The binder covers the first helix of its target, a GAF domain-containing protein from Bacillaceae, along with the neighbouring strands and loops. This surface mixes hydrophobic side chains with polar and charged ones.

Target sequence: MENQMILQLLHDLLVDVPCEFAAIAIQIPKGSDVKWKHAAGNLNDKYKRITLRYGKGIAGRVISTGTPIHLDRFPDNIIGRDLEYPIMLAEKLISAYAVPILLNGSAKGVLMVGRRVKKPFQLHEQKAVRDYTNKLEKVVFSHD

Starting binder, a helical miniprotein of 64 residues: SEAERLQERLARRFERRVGRRLGAGTPLAERIVRQFRAFLADVARKHSLEDVKRFFREQIAKYQ

Here is the predicted structure of the unmutated complex.
């Protein structure tokens, strides 16, 4: 039932921030690759097929740097080319805010929220997203 | 059944919350509510009746 609790929290994020898309990526334990594991508000299931190298894409960069990424209007002012951000393309996202989820002080996961219009996430919305990471850190890395 | 009643209660509470925050009847609100109802149906399909009831009761008890 922990996966159901995670999905419930993602649906709550859609309302509380508010936003159109919420998802969690996790770094694979036996490597450095990053995969999207959970989503709410998604248009399709393409996120399940995305694998990111360490330091690549929005989730790979959040994990490698340990710092949030905020995109005002994708693909404006991004590092690299838009093809390096497959989640933004797959979900037709324009604005995004992505924060690390910590395991023992290290960024091993990512919580991302997104919108399909240019509406950047305000500081109070960013705080709401970060507050959700505190709950998620306790369940997302459980040893099932 | 009780599980079906709990499921509908949770869905309607979520729908009212979405309506207050995002405006009832907007395309975004309708899509979010539809996806949440599909999520609840998936939970009910994939788990035992007792696990489903426990989960729905727990979510209702959390003031969402």
């Amino acid at each position: 039932m922990e996966n159901q609790m995670i999905l419930q929290l993602l649906h709550d994020l859609l309302v509380d921030v508010p936003c159109e898309f919420a998802a969690i990526a996790i770094q694979i334990p036996k490597g450095s690759d990053v995969k999207w594991k959970h989503a709410a508000g998604n248009l399709n299931d393409k996120y399940k097929r995305i694998t990111l190298r360490y330091g690549k894409g929005i989730a790979g960069r959040v994990i490698s740097t340990g710092t949030p990424i905020h995109l005002d209007r994708f693909p404006d002012n991004i590092i690299g080319r838009d093809l390096e951000y497959p989640i933004m393309l797959a979900e037709k996202l324009i604005s995004a805010y992505a924060v690390p989820i910590l395991l023992n002080g290290s960024a091993k996961g990512v919580l991302m929220v997104g919108r399909r219009v240019k509406k950047p996430f305000q500081l109070h919305e960013q705080k709401a997203v970060r507050d959700y990471t505190n709950k998620l850190e306790k369940v997302v890395f459980s040893h099932d | 059944s009780e599980a079906e009643r709990l499921q509908e209660r949770l869905a309607r509470r979520f729908e009212r919350r979405v309506g207050r925050r995002l405006g009832a009847g907007t395309p975004l609100a309708e899509r979010i509510v539809r996806q949440f109802r599909a999520f609840l149906a998936d939970v009910a399909r994939k788990h035992s009746l007792e696990d489903v009831k426990r989960f729905f009761r727990e979510q209702i008890a959390k003031y969402q």

All structures and binding effects here come from computation, not experiment. Each mutant of the binder is built on the best design so far and compared with it, and only improvements carry forward.

## Position 22

Can you tell me whether L22I damages the interface?

No, it is predicted to benefit binding, and it carries forward. Leucine and isoleucine at this first-helix position both rest against the target's P18, so the contacts do not explain the gain.

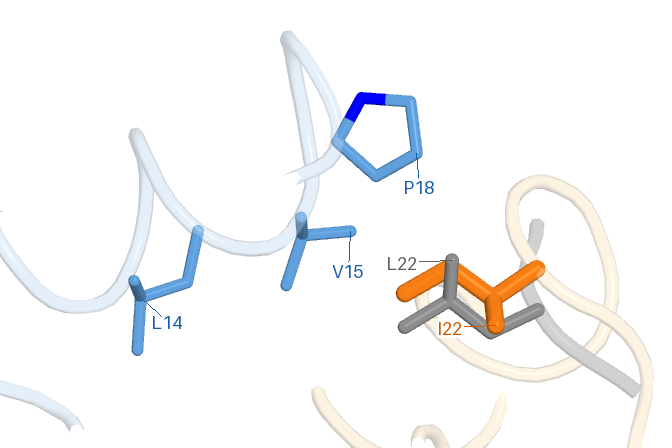
L22I, with the old side chain in gray, the new one in orange, and target L14, V15 and P18 in blue. The close-ups each come from a single predicted structure, whose polar contacts are dashed; a bond that most other predictions lack is treated as absent in the text.

## Positions 28 and 36

Might L28Q+F36Y be expected to bind more poorly?

No, better binding is expected, and both second-helix mutations are kept. Binder Q28 lies against target E20, as leucine did. Y36 retains the ring's contacts with target Q8 and H11 and adds a hydrogen bond to Q8. Both plausibly suit their polar neighbours, but neither can be credited alone.

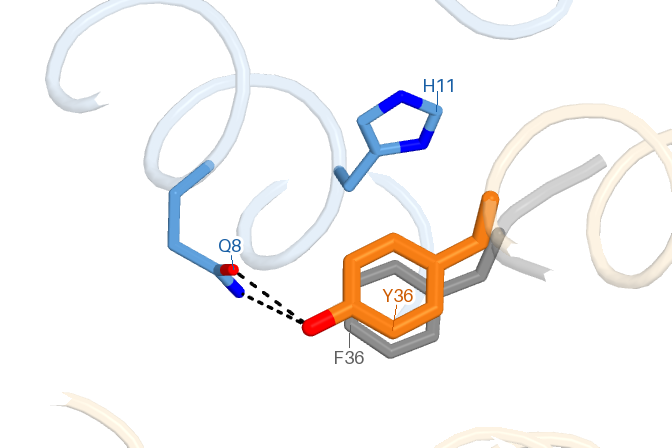
F36Y beside target Q8 and H11.

## Position 55

True or false: with F55E, the binder no longer binds as well?

True, predicted binding is far weaker. In the third helix, F55 nestles against target M1, Q4 and M5, whereas the mutant cannot be placed reliably. A charge is probably unwelcome beside those methionines.

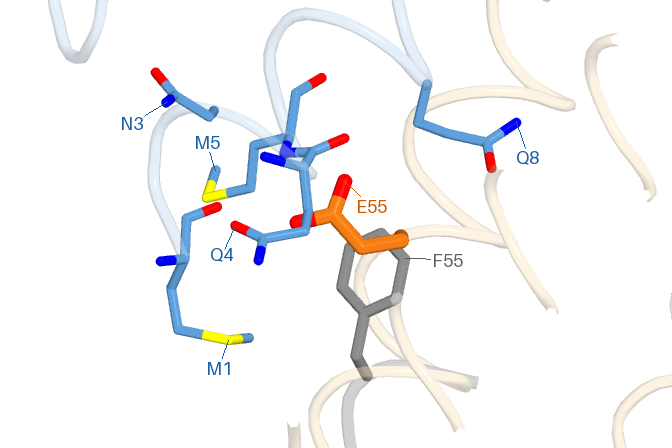
F55E laid onto the earlier design's pose, near target M1, Q4, M5 and Q8.

## Positions 47 and 63

Is it true, as my colleague thinks, that H47M+Y63R binds more poorly?

No, it is predicted to bind more strongly, and both loop mutations are kept. Binder M47 still touches target Q4 without histidine's hydrogen bond, while R63 gives up tyrosine's bond to target D12. Elsewhere, binder R17 reaches target V15, and binder R21 and Q28 gain hydrogen bonds to the target backbone at V15 and E20, though I22 slips off target P18. These indirect changes may explain the gain.

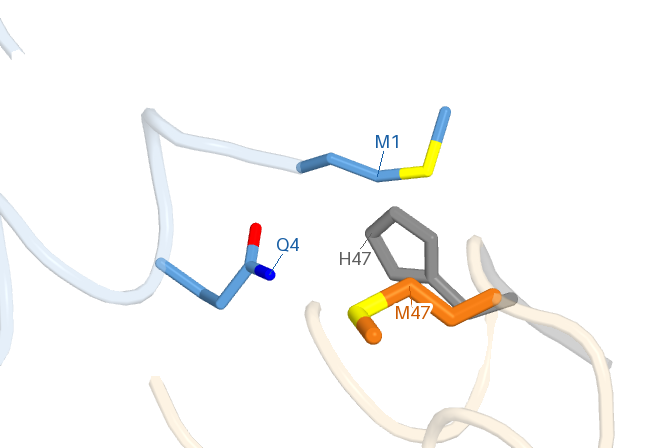
H47M beside target M1 and Q4.

## Positions 35 and 39

Is binding diminished in Q35N+F39Y?

Yes, predicted binding is greatly diminished. The shorter N35 loses glutamine's hydrogen bonds to the target backbone at G41 and N42. Y39 stays against target L7, Q8 and H11 and even forms hydrogen bonds to Q8 and the Q4 backbone. Lost reach or an awkwardly placed hydroxyl could be responsible.

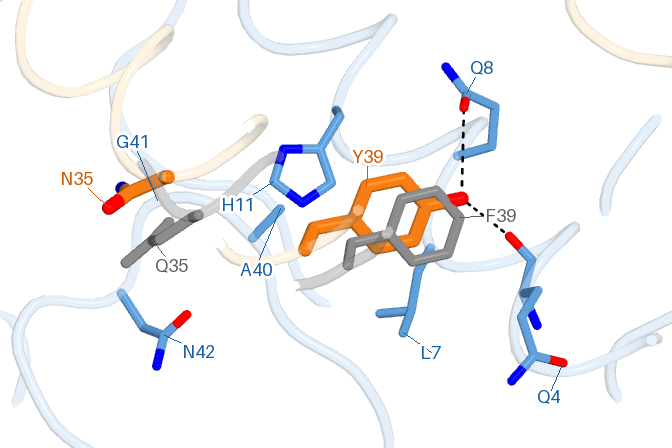
Q35N+F39Y with target Q4, L7, Q8, H11, G41 and N42.

## Positions 21 and 31

Could you tell me whether R21K+R31A harms the interface?

No, binding is predicted to hold, though the pair is not kept. K21 touches target V15 and D16 without arginine's bonds to their backbone. A31 loses contact with target L43 but removes a positive charge near target R116, so losses and gains may cancel.

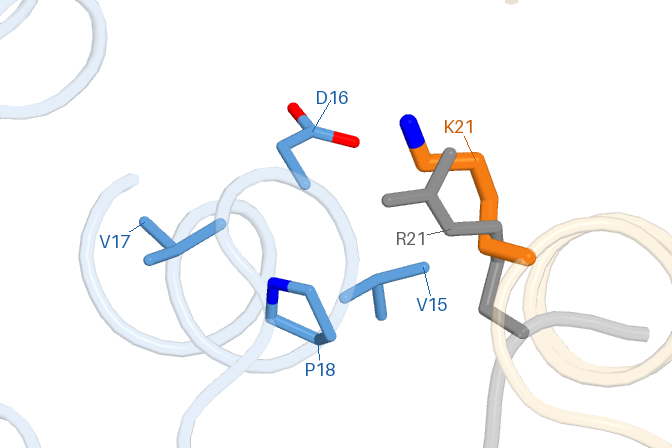
R21K near target V15, D16 and P18.

## Positions 21 and 39

Might R21E+F39I bind the target more poorly?

Yes, far poorer binding is expected, and no dependable bound arrangement emerges. Glutamate cannot donate R21's hydrogen bonds to the target backbone and may be repelled by target D16. Isoleucine lacks the broad ring that F39 lays across target Q4, L7, Q8 and H11. Either change could be decisive.

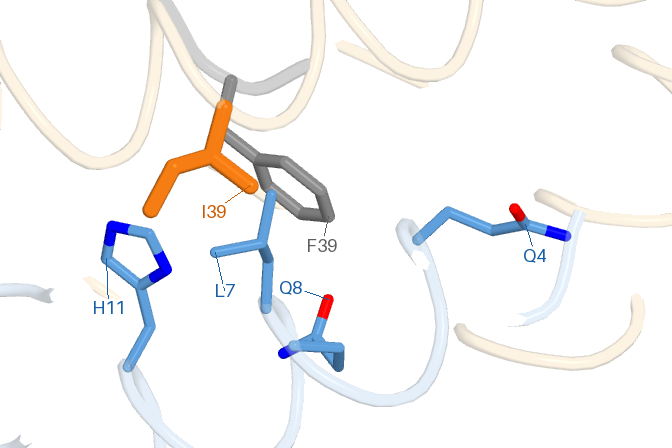
F39I laid onto the earlier design's pose, with target Q4, L7, Q8 and H11.

## Position 55

True or false: F55N binds less well than the best design so far?

True, it is computed to bind less well. F55 sits against target Q4 and M5, while N55 only grazes Q4. The small polar amide probably leaves this patch poorly covered.

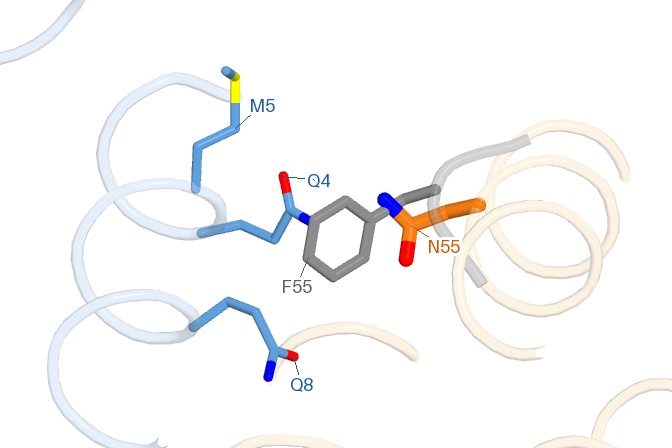
F55N beside target Q4, M5 and Q8.

## Positions 55 and 59

My colleague thinks F55L+Q59S weakens binding; do you agree?

Yes, the prediction sides with your colleague. L55 still meets target Q4 and M5 and also touches M1, but the short S59 loses glutamine's contact with target Q8. The cost could come from that gap, the missing ring, or both.

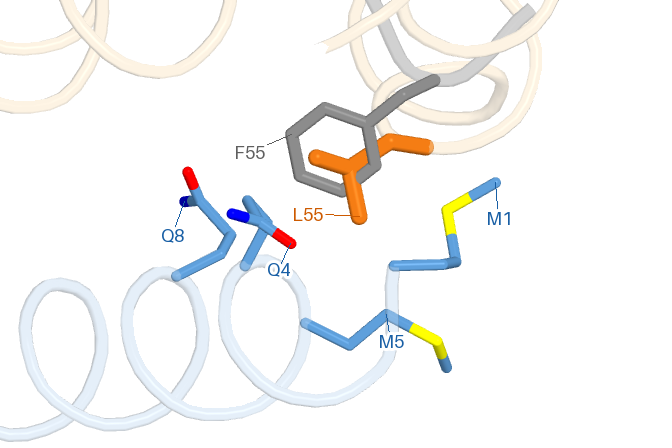
F55L with target M1, Q4, M5 and Q8.

## Positions 55 and 64

Is binding reduced in F55M+Q64Y?

Yes, modelled binding is reduced. M55 preserves the contacts with target Q4 and M5, and binder position 64 has no lasting contact before or after. The contacts offer little explanation, though a flexible chain may fit less snugly than a ring.

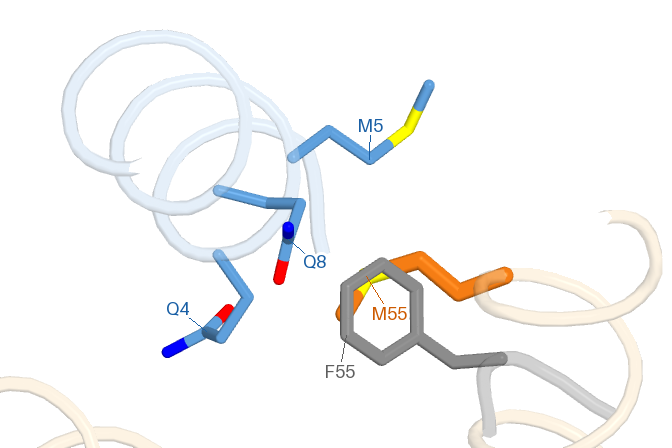
F55M beside target Q4, M5 and Q8.

## Positions 31 and 32

Would you say R31E+I32Y damages the interface?

Yes, binding is predicted to suffer. E31 no longer touches target L43. Y32 trades isoleucine's hydrophobic contact with target L14 for a hydrogen bond to the target's C19 backbone, and binder Q28 lets go of target E20 and R116. The bulkier ring may unsettle this corner.

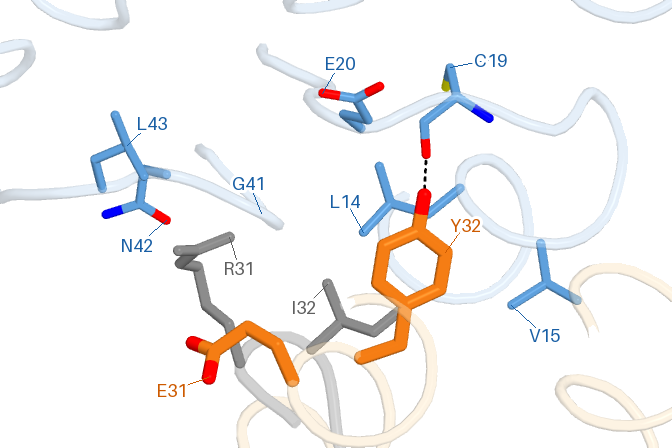
R31E+I32Y near target L14, C19, E20 and L43.

## Position 17

Should we expect R17F to bind more poorly?

Yes, poorer binding is expected. Phenylalanine keeps the contact with target V15 but cannot form arginine's salt bridges to target D12 and D16. This single mutation suggests that charge pairing matters here.

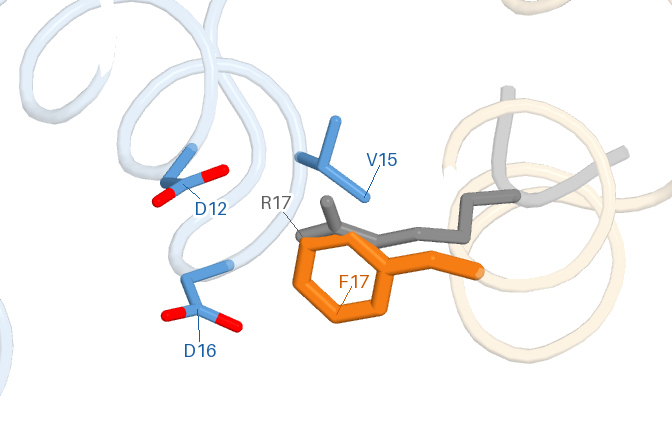
R17F with target D12, V15 and D16.

## Positions 14 and 17

True or false: with F14Y+R17Y, the binder holds the target less well?

True, predicted binding is weaker. Y14 stays on target H11 and V15 and adds a hydrogen bond to the H11 backbone. Y17 offers a hydrogen bond to target D16 in place of the salt bridges, probably a poor exchange given R17F.

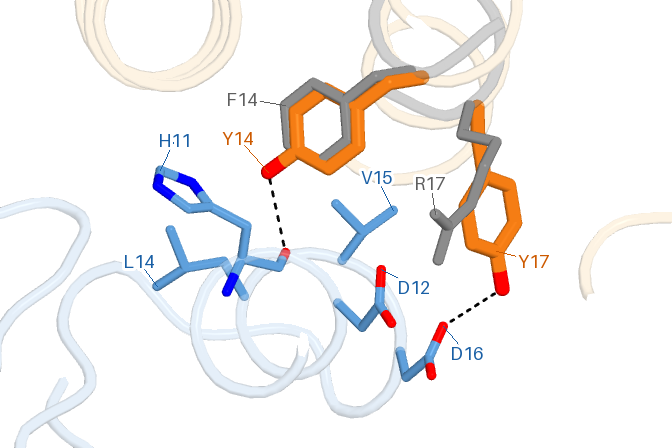
F14Y+R17Y beside target H11, D12, V15 and D16.

## Positions 35 and 47

Does Q35T+M47S bind more poorly, as my colleague suspects?

Yes, that is the prediction. T35 merely brushes target H11 and G41, losing glutamine's backbone bonds, while S47 replaces methionine's packing against target Q4 with a hydrogen bond. Like asparagine, threonine may be too short at 35, although its effect is not isolated.

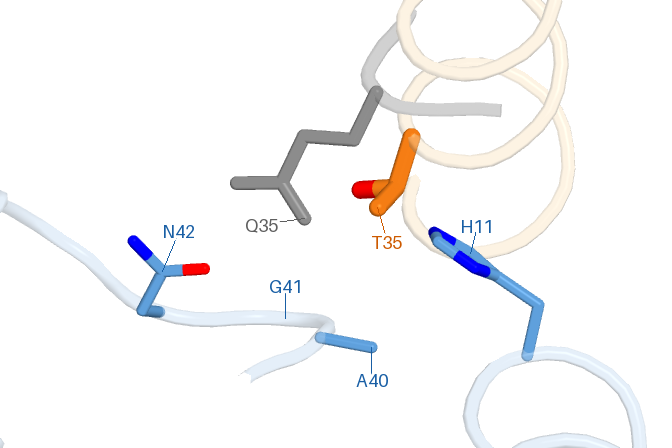
Q35T near target H11, A40, G41 and N42.

## Positions 39 and 55

Is binding diminished in F39D+F55Y?

Yes, computed binding falls sharply. D39 hydrogen-bonds to target H11 but gives up the ring's broad coverage of the helix. Y55 bonds to the target's Q4 backbone and loses target M5. Both trade nonpolar contact for polar bonding, which probably fails to compensate.

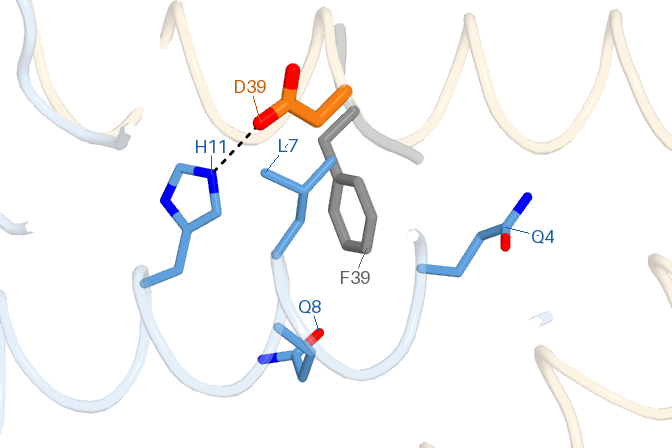
F39D with target Q4, L7, Q8 and H11.

## Positions 31 and 35

Can you say whether R31S+Q35Y hurts the interface?

No, binding is predicted to stay about the same, and the pair is not kept. S31 loses target L43 but removes the like charge near target R116. Y35 still lies against target G41 without glutamine's backbone bonds, so reaching that spot may matter more than bonding to it.

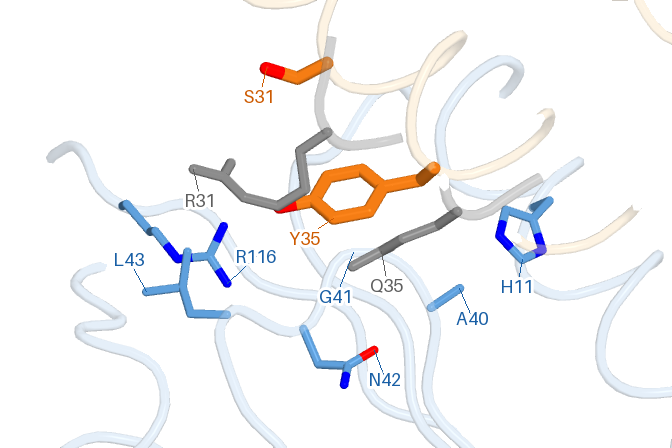
R31S+Q35Y near target G41, N42, L43 and R116.

## Positions 17 and 28

Might R17E+Q28F be a poorer binder?

Yes, much poorer binding is expected, with no trustworthy placement on the target. E17 would face the acidic target residues D12 and D16 that arginine pairs with, and F28 cannot make glutamine's hydrogen bonds to target E20 and R116. Both may contribute.

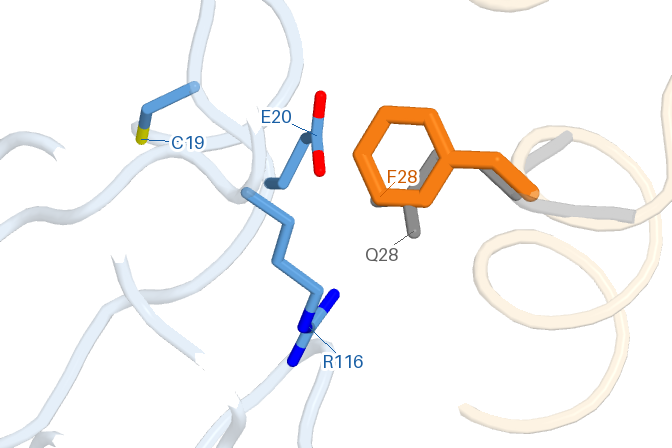
Q28F laid onto the earlier design's pose, with target C19, E20 and R116.

## Positions 14 and 22

True or false: F14M+I22D no longer matches the best design so far?

True, it is predicted to bind less well. M14 touches target H11 but loses the ring's contact with V15. I22 lightly brushes target L14, V15 and P18, whereas D22 finds no stable partner, perhaps because that patch is hydrophobic.

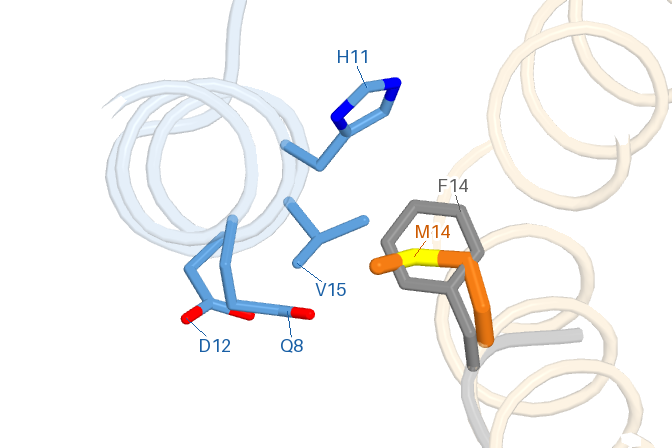
F14M beside target Q8, H11, D12 and V15.

## What does this target want from a binder?

The best design overall carries L22I+L28Q+F36Y+H47M+Y63R. It is predicted to bind far better than the start, with a confidently modelled interface.

Final sequence: SEAERLQERLARRFERRVGRRIGAGTPQAERIVRQYRAFLADVARKMSLEDVKRFFREQIAKRQ

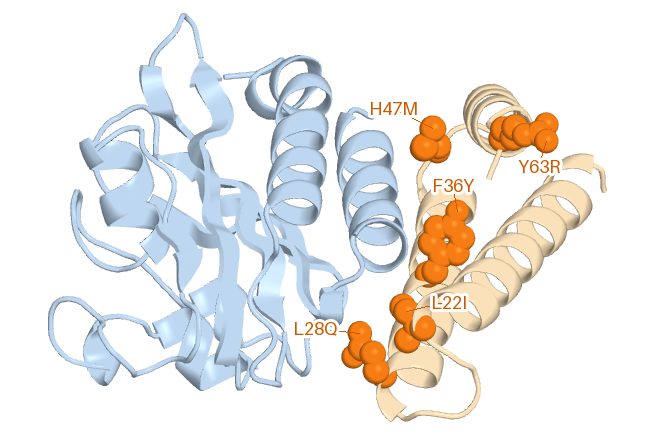
The whole final complex, with the target pale blue, the binder pale orange and the side chains that differ from the start as orange spheres.

The predictions favor binder rings along the target's first helix: F55 against Q4 and M5, F39 across Q4, L7, Q8 and H11, Y36 at Q8 and H11, and F14 over H11 and V15. They also favor a positive binder R17 facing target D12 and D16. The evidence is clearest for F55 and R17, which single mutations test.

Around this core, paired mutations suggest that the binder benefits from a hydrophobic I32, a side chain at 35 long enough to reach target G41, and a positive residue at 21. Isoleucine is preferred to leucine at 22, while position 31 appears to tolerate small side chains. Binder Q28's hydrogen bonds seem dispensable, since mutants with similar predicted binding lose them.

The predictions argue against acidic residues at binder positions 17, 21, 39 and 55, against shortening residue 35, and against giving up broad hydrophobic contact to gain a hydrogen bond.